A nanobody against holo-[acyl-carrier-protein] synthase

The site posed a problem of mixed chemistry. A helix displayed nonpolar side chains around a glutamine, the following loop carried a glutamate, and nearby strands set leucines beside an arginine. A binder had to cover the greasy surfaces without leaving the polar groups short of partners. The target was holo-[acyl-carrier-protein] synthase from Sulfoacidibacillus, and the binder was a nanobody of 114 residues. All structures and binding outcomes here are in silico predictions from a model of the interface, not measurements.

Target sequence: MVQGVDIVEIARIARLAQRSRFLKRIYTVQELALIEGVNAARRAEILAGRFAAKEAVMKAFGSLLLNFPSNAKRQLAAVDHKARSMGVSFHEIETLSHLSGAPLLRLHGEAEQIARHYKLSRFSVSLSHTREVAIAFVILS

Starting nanobody: QVQLVETGGGLVQPGGSLRLSCTASGFTLSKAYTTWYRQAPGKQRELVAVISKRGSYTNYTDSVRGRFTISRDNTKNMVYLQMNSLKPEDTAVYYCNVGDLDSWGQGTQVTVSS

Predicted structure:
Amino acid sequence: MVQGVDIVEIARIARLAQRSRFLKRIYTVQELALIEGVNAARRAEILAGRFAAKEAVMKAFGSLLLNFPSNAKRQLAAVDHKARSMGVSFHEIETLSHLSGAPLLRLHGEAEQIARHYKLSRFSVSLSHTREVAIAFVILS
Amino acid sequence: QVQLVETGGGLVQPGGSLRLSCTASGFTLSKAYTTWYRQAPGKQRELVAVISKRGSYTNYTDSVRGRFTISRDNTKNMVYLQMNSLKPEDTAVYYCNVGDLDSWGQGTQVTVSS
Repeated sequence: MVQGVDIVEIARIARLAQRSRFLKRIYTVQELALIEGVNAARRAEILAGRFAAKEAVMKAFGSLLLNFPSNAKRQLAAVDHKARSMGVSFHEIETLSHLSGAPLLRLHGEAEQIARHYKLSRFSVSLSHTREVAIAFVILS
Repeated sequence: QVQLVETGGGLVQPGGSLRLSCTASGFTLSKAYTTWYRQAPGKQRELVAVISKRGSYTNYTDSVRGRFTISRDNTKNMVYLQMNSLKPEDTAVYYCNVGDLDSWGQGTQVTVSS
């Protein structure tokens, strides 16, 4: 089990999200479908929460590098090389909405492969915000 | 129980067209976004197109952009995928899903062959 948490300033994300290139680089097409018809304040909250979730997963992966089992030195070289060269793309960390409203965390591509390598198969996310900041907490187990 | 039904597949020549339909029993499709996926034999299921719950946002994977059009008719509880200029690499079983449900329909086979 590994966890990560991240806090992001909503106003910062609101400014970045005015650029379509930022949106296309960071968010999946399914995440962008979630912001249809919402006002600007709600849009910024949703985008900031998903950004925080992406960062929280990155922090959780960073903790895996620090807490390896005794045979991890061989595997660390492979994981470290991927983390150094490309890193996990933000598109690979996706937070969708269940029909009940609950957030659903999904991992794809390299993020999914890292999770599979460490035998992590359950991904949980919790989101919250104030007017100024969004927070995401993730558990990979 | 939500059950998804995909229809409209078939055998078509390259350059041809098909219109796929997605409907659900036990669920109103306009309550969530809908995604079309496809899966070719021996490959992973891939996203093809997405439409937001009101239909004002659509997007597509690059290989189908400009050829496929996703649309919805909320009065009929239907989502469609219009597929034009079909190519052999579009051959797959096509599935729809609503709001990332755990369950899948049987899909509809699309075969593009000369």

Numbering runs sequentially along each chain, with no antibody scheme, and every edit is to the binder. At the start, binder Y33, Y37, L47, V50, Y57 and N59 covered the target helix from V29 to L34. Binder residues 52 to 56, in CDR2, gathered around target E36, while binder F27 and D100 touched target L99 and L96, respectively.

1. G55Y, in CDR2, gave a far poorer predicted binder than the starting design. The glycine had hydrogen-bonded through its backbone to target E36, but the tyrosine variant could not be placed reliably on the target. Glycine permits backbone angles that other residues resist, so the loop may have needed that freedom or lacked room for a ring.

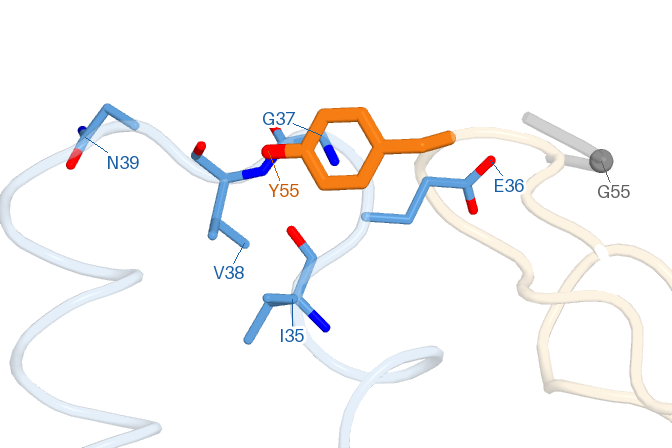
G55Y laid onto the earlier design's pose near target E36, G37 and V38, with the old residue gray, the new one orange and the target blue. Only one of the repeated predictions is pictured each time, with dashes for its possible hydrogen bonds; a bond that most other predictions lack is treated as absent in the text.

2. With Y33S, in CDR1, predicted binding was improved, and this variant became the running best. The tyrosine had hydrogen-bonded to target Q30 and lain against Q30, A33 and L34, whereas serine only grazed A33. However, binder T35 now touched and hydrogen-bonded to target Q30, and binder V98 reached target L99. Removing the bulky ring probably let neighbouring residues settle closer.

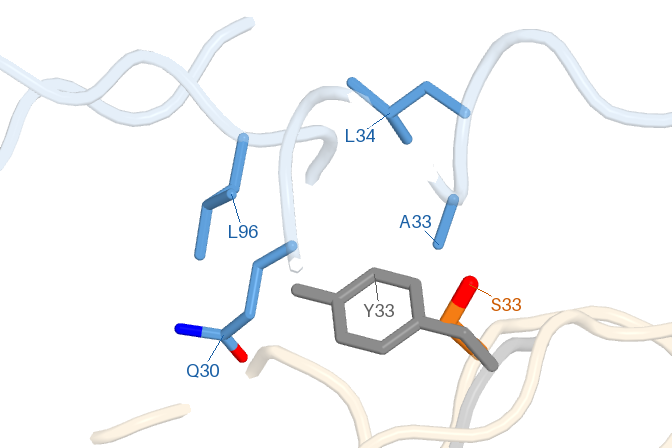
Y33S beside target Q30, A33 and L34.

3. Together, R54W and G55V were predicted to be very harmful. Both original CDR2 residues had made backbone hydrogen bonds to target E36, and the arginine had also rested against it. No dependable complex emerged for the variant. Losing the glycine could again have been responsible, but the tryptophan's effect could not be separated from it.

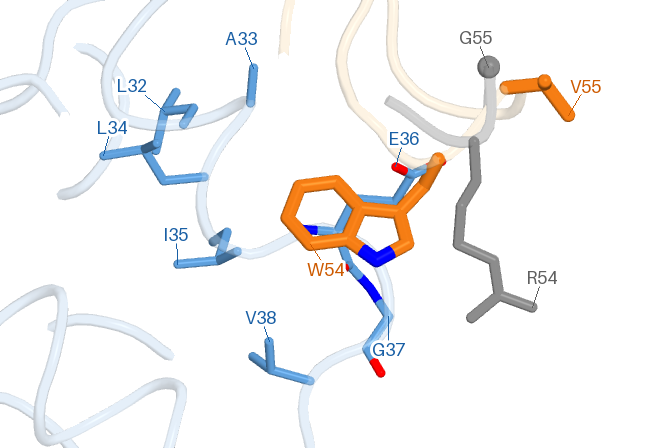
R54W and G55V laid onto the earlier design's pose near target I35, E36 and G37.

4. Predicted binding was reduced by S56V. Valine kept this CDR2 position's backbone hydrogen bond and its contact with target E36, but lost the serine's side-chain hydrogen bond. A branched, nonpolar group was probably an awkward neighbour for the carboxylate, taking up room while offering it no partner.

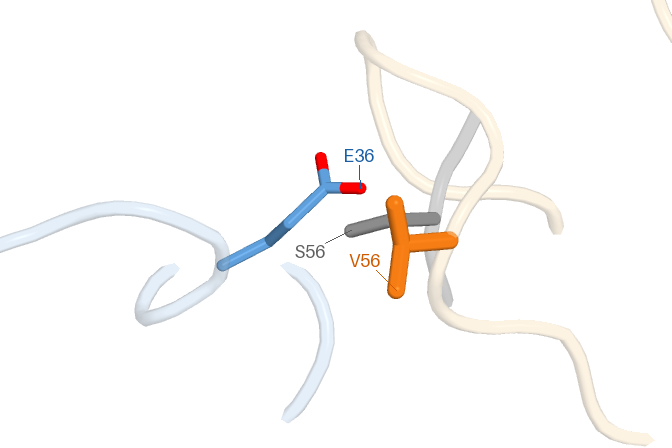
S56V next to target E36.

5. V50I, at the base of CDR2, made a much poorer predicted binder. Valine had touched target V29, and isoleucine reached Q30 as well. Binder D100 gained contacts with target L96 and L104 and a salt bridge to R106. Against that, binder T35 and L47 lost their packing with target Q30, and binder V98 left target L99. One extra carbon seems to have been enough to shift how the nanobody sat.

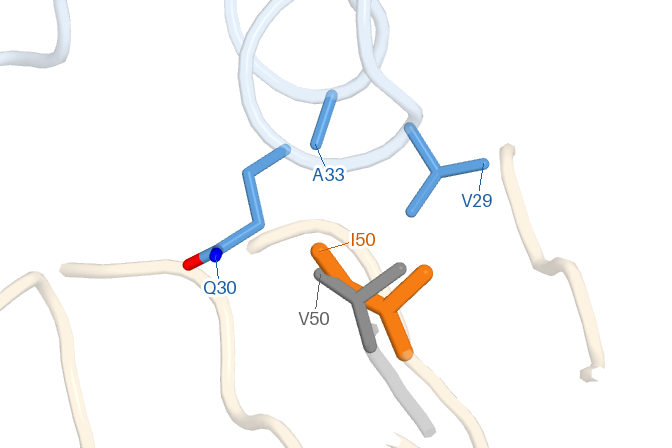
V50I facing target V29, Q30 and A33.

6. The pair S33N and K53R was predicted to be harmful. Asparagine made fuller contact with target A33 than serine had, and arginine kept the lysine's backbone hydrogen bond to target E36, along with its positive charge. These contacts did not explain the decline, and this variant alone could not assign it to either edit.

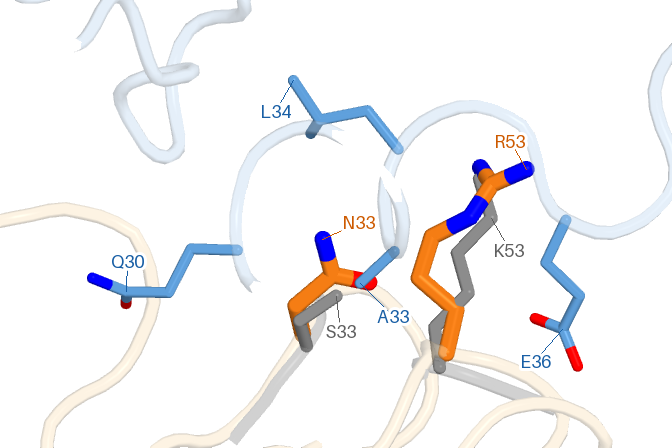
S33N and K53R with target Q30, A33, L34 and E36.

7. When S33N was combined with S56G, predicted binding was essentially unchanged, and the running best stayed as it was. Asparagine again met target A33. Glycine gave up both of S56's hydrogen bonds and merely brushed target E36. Binder K53 and R54 also lost their hold on that glutamate, while binder Y57 came against it. The original hydrogen-bond network therefore looked at least partly replaceable.

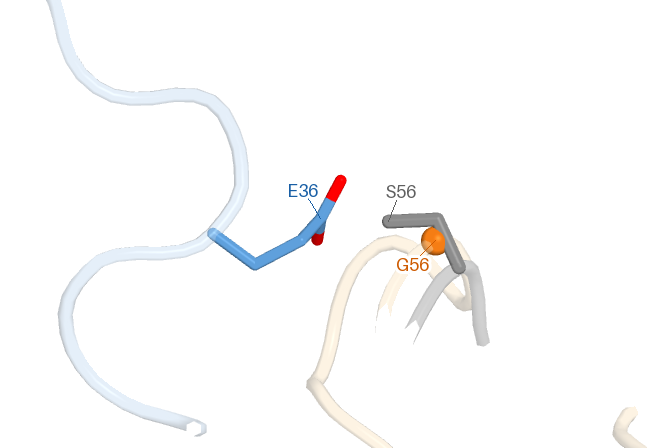
S56G next to target E36.

8. V50T reduced predicted binding sharply. The valine's contact with target V29 gave way to a model with no well-defined binding position. Threonine has nearly the shape of valine but swaps a methyl for a hydroxyl, suggesting that this spot needed nonpolar character as well as the appropriate size.

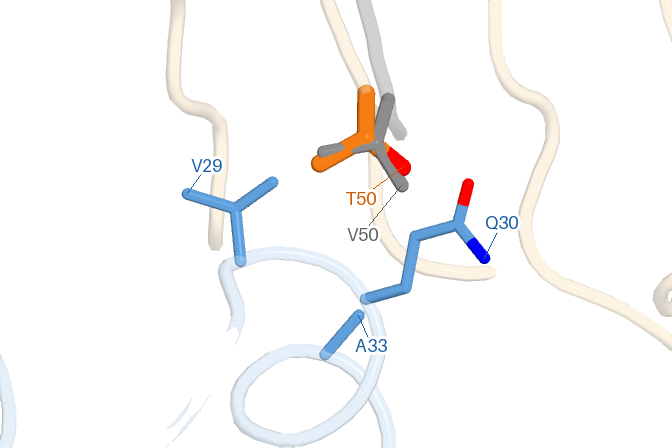
V50T facing target V29, Q30 and A33.

9. The variant carrying F27R and Y57F was a far poorer predicted binder. In CDR1, F27 had lain against target L99, but arginine found no consistent partner. In CDR2, F57 kept the tyrosine's contacts with target L32 and A33. Losing the aromatic contact with the leucine was the likelier cause, although neither edit was tested alone.

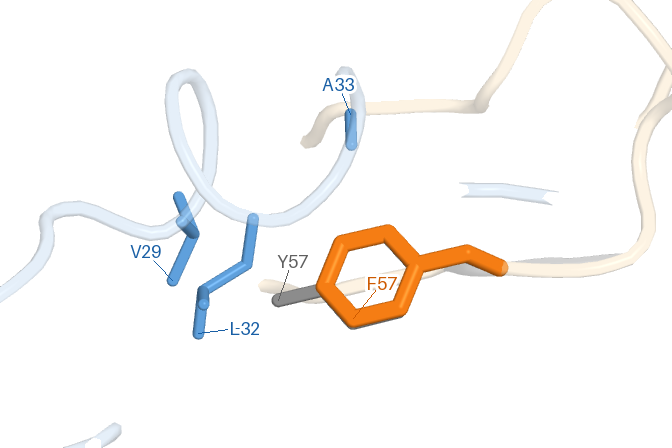
Y57F beside target V29, L32 and A33.

10. V50R was predicted to be severely harmful. Where valine had met target V29, there was now a long, charged side chain, and the model found no convincing arrangement of the two proteins. Arginine presumably suited neither the limited space nor the nonpolar surface.

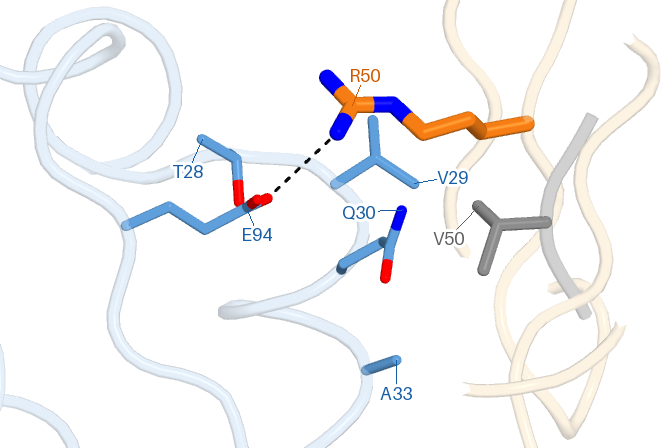
V50R near target V29, Q30, A33 and E94.

11. On its own, S33N reduced predicted binding. Asparagine sat more fully against target A33, and binder D100 gained contact with target L96 and a salt bridge to R106. Yet binder S52, V98 and L101 lost their respective contacts with target A33, L99 and R106. A polar amide may have been a poor match for this largely nonpolar patch. The result could account for the decline in variant 6, and it implied that S56G had offset the cost in variant 7.

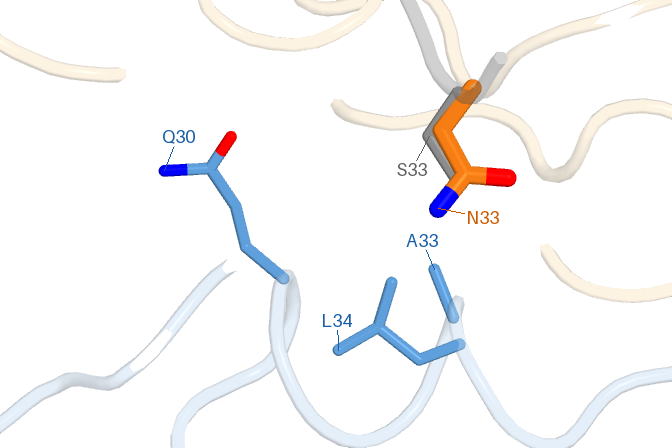
S33N beside target Q30, A33 and L34.

12. Predicted binding was greatly reduced by S52E with L101I. Binder S52 had touched target A33 and hydrogen-bonded to E36, while L101, in CDR3, had leaned on target R106. The variant's placement was too uncertain to read new contacts. Repulsion between the new glutamate and target E36 was a plausible cause, but the isoleucine may have contributed.

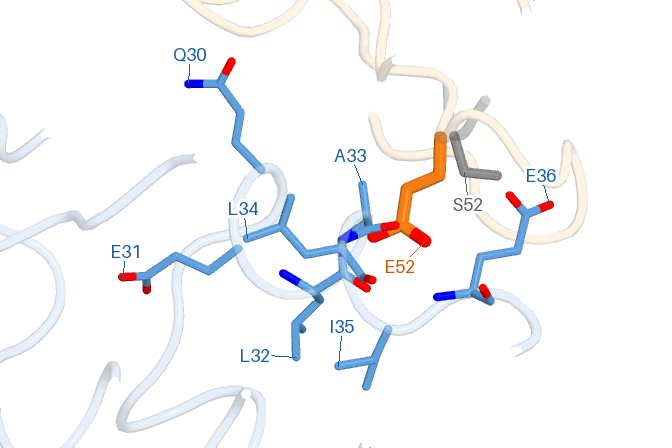
S52E laid onto the earlier design's pose near target L32, A33 and E36.

13. V50L and K53T together produced a much poorer predicted binder. The original residues had supplied a contact with target V29 and a backbone hydrogen bond to target E36, respectively, and the variant had no trustworthy docking position. Leucine's greater bulk would fit the earlier sensitivity of position 50, though the loss of the lysine could also have mattered.

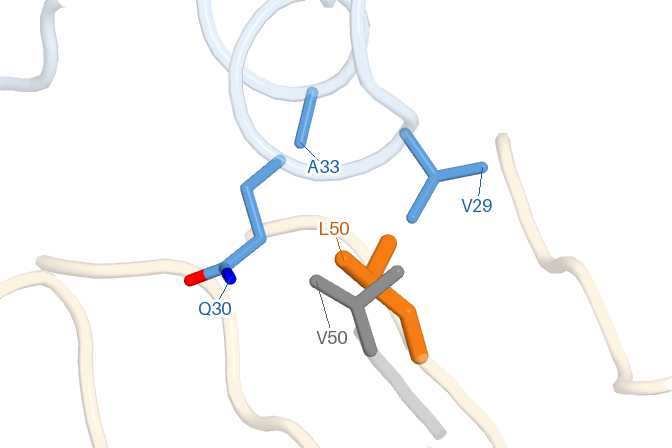
V50L facing target V29, Q30 and A33.

14. S33I was predicted to be helpful, and this variant became the running best. Where serine had only skimmed target A33, isoleucine nestled against Q30, A33 and L34, and binder V50 gained contact with target Q30. Isoleucine apparently covered the patch that tyrosine once had, without the ring's bulk or the polarity of asparagine.

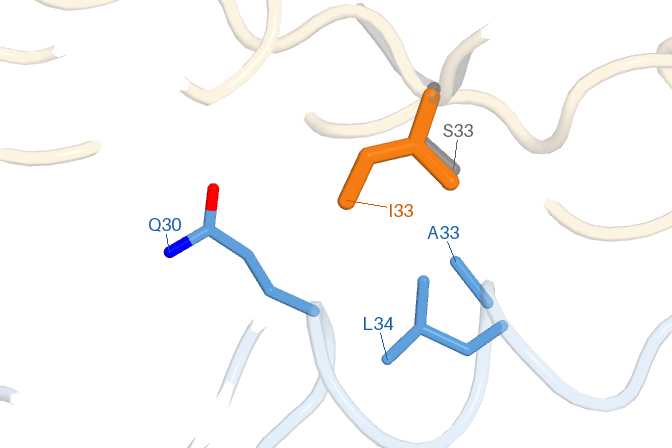
S33I beside target Q30, A33 and L34.

15. Adding S56G and L101F gave a better predicted binder, and both edits were carried into the running best. Leucine had touched only target R106, whereas phenylalanine spanned L96, L104 and R106, a suitable setting for an aromatic ring. Glycine again largely released target E36, and binder K53, R54 and G55 lost their backbone hydrogen bonds to it. Instead, binder R54 hydrogen-bonded to the backbone of target G37, and binder Y57 met E36. Broader strand coverage and a rearranged CDR2 may both have helped, but their shares were not separated.

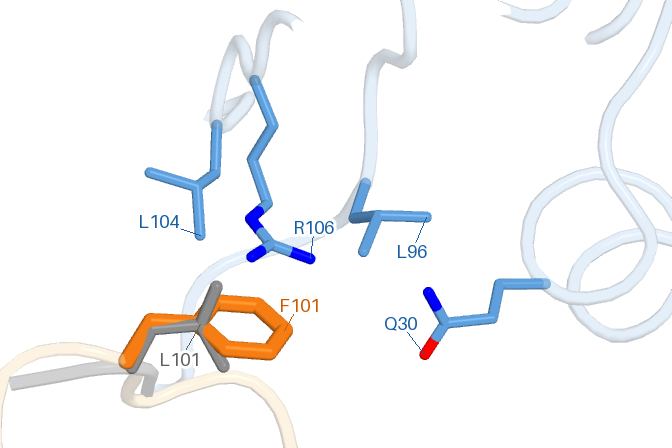
L101F with target L96, L104 and R106.

The overall best design was variant 15, which differed from the start by Y33I, S56G and L101F. It was a far better predicted binder than the starting nanobody, with a confidently modelled interface.

Final nanobody: QVQLVETGGGLVQPGGSLRLSCTASGFTLSKAITTWYRQAPGKQRELVAVISKRGGYTNYTDSVRGRFTISRDNTKNMVYLQMNSLKPEDTAVYYCNVGDFDSWGQGTQVTVSS

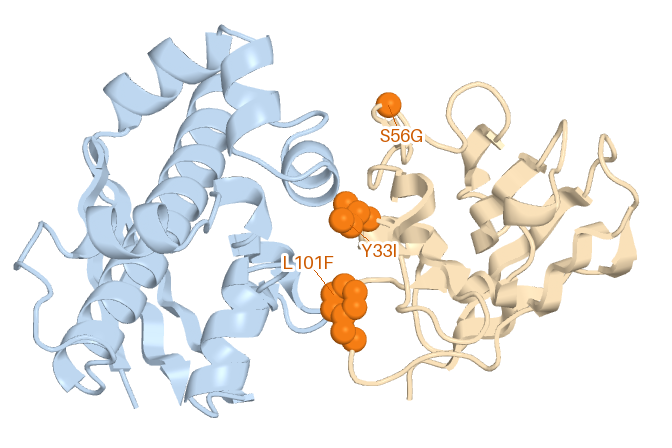
The whole final complex, with the target pale blue, the binder pale orange and the side chains that differ from the start as orange spheres.

For this target, the predictions favored a close, mostly nonpolar fit along the helix. Binder position 33 did best with a medium-sized aliphatic side chain, isoleucine, over target Q30, A33 and L34. Position 50 favored valine against target V29, and every larger or more polar replacement tried came with much poorer predicted binding. Binder T35 and Y37 supplied hydrogen bonds to target Q30, while L47, Y57 and N59 completed the cover of the helix.

Around target E36, the favored arrangement kept small residues: a hydrogen-bonding serine at binder position 52 and glycines at 55 and 56. On the strands and the loop between them, it used nonpolar side chains, with binder F101 across target L96, L104 and R106, and binder V2, F27 and V98 around target L99.

The predictions argued against tyrosine or asparagine at binder position 33, bulk at 55 and valine at 56. On the weaker evidence of paired edits, they also disfavored an acid at 52 and an arginine at 27. A new salt bridge to target R106 appeared in two poorer predicted binders that had lost packing elsewhere, so the predictions favored preserving the overall fit over gaining a single attractive contact.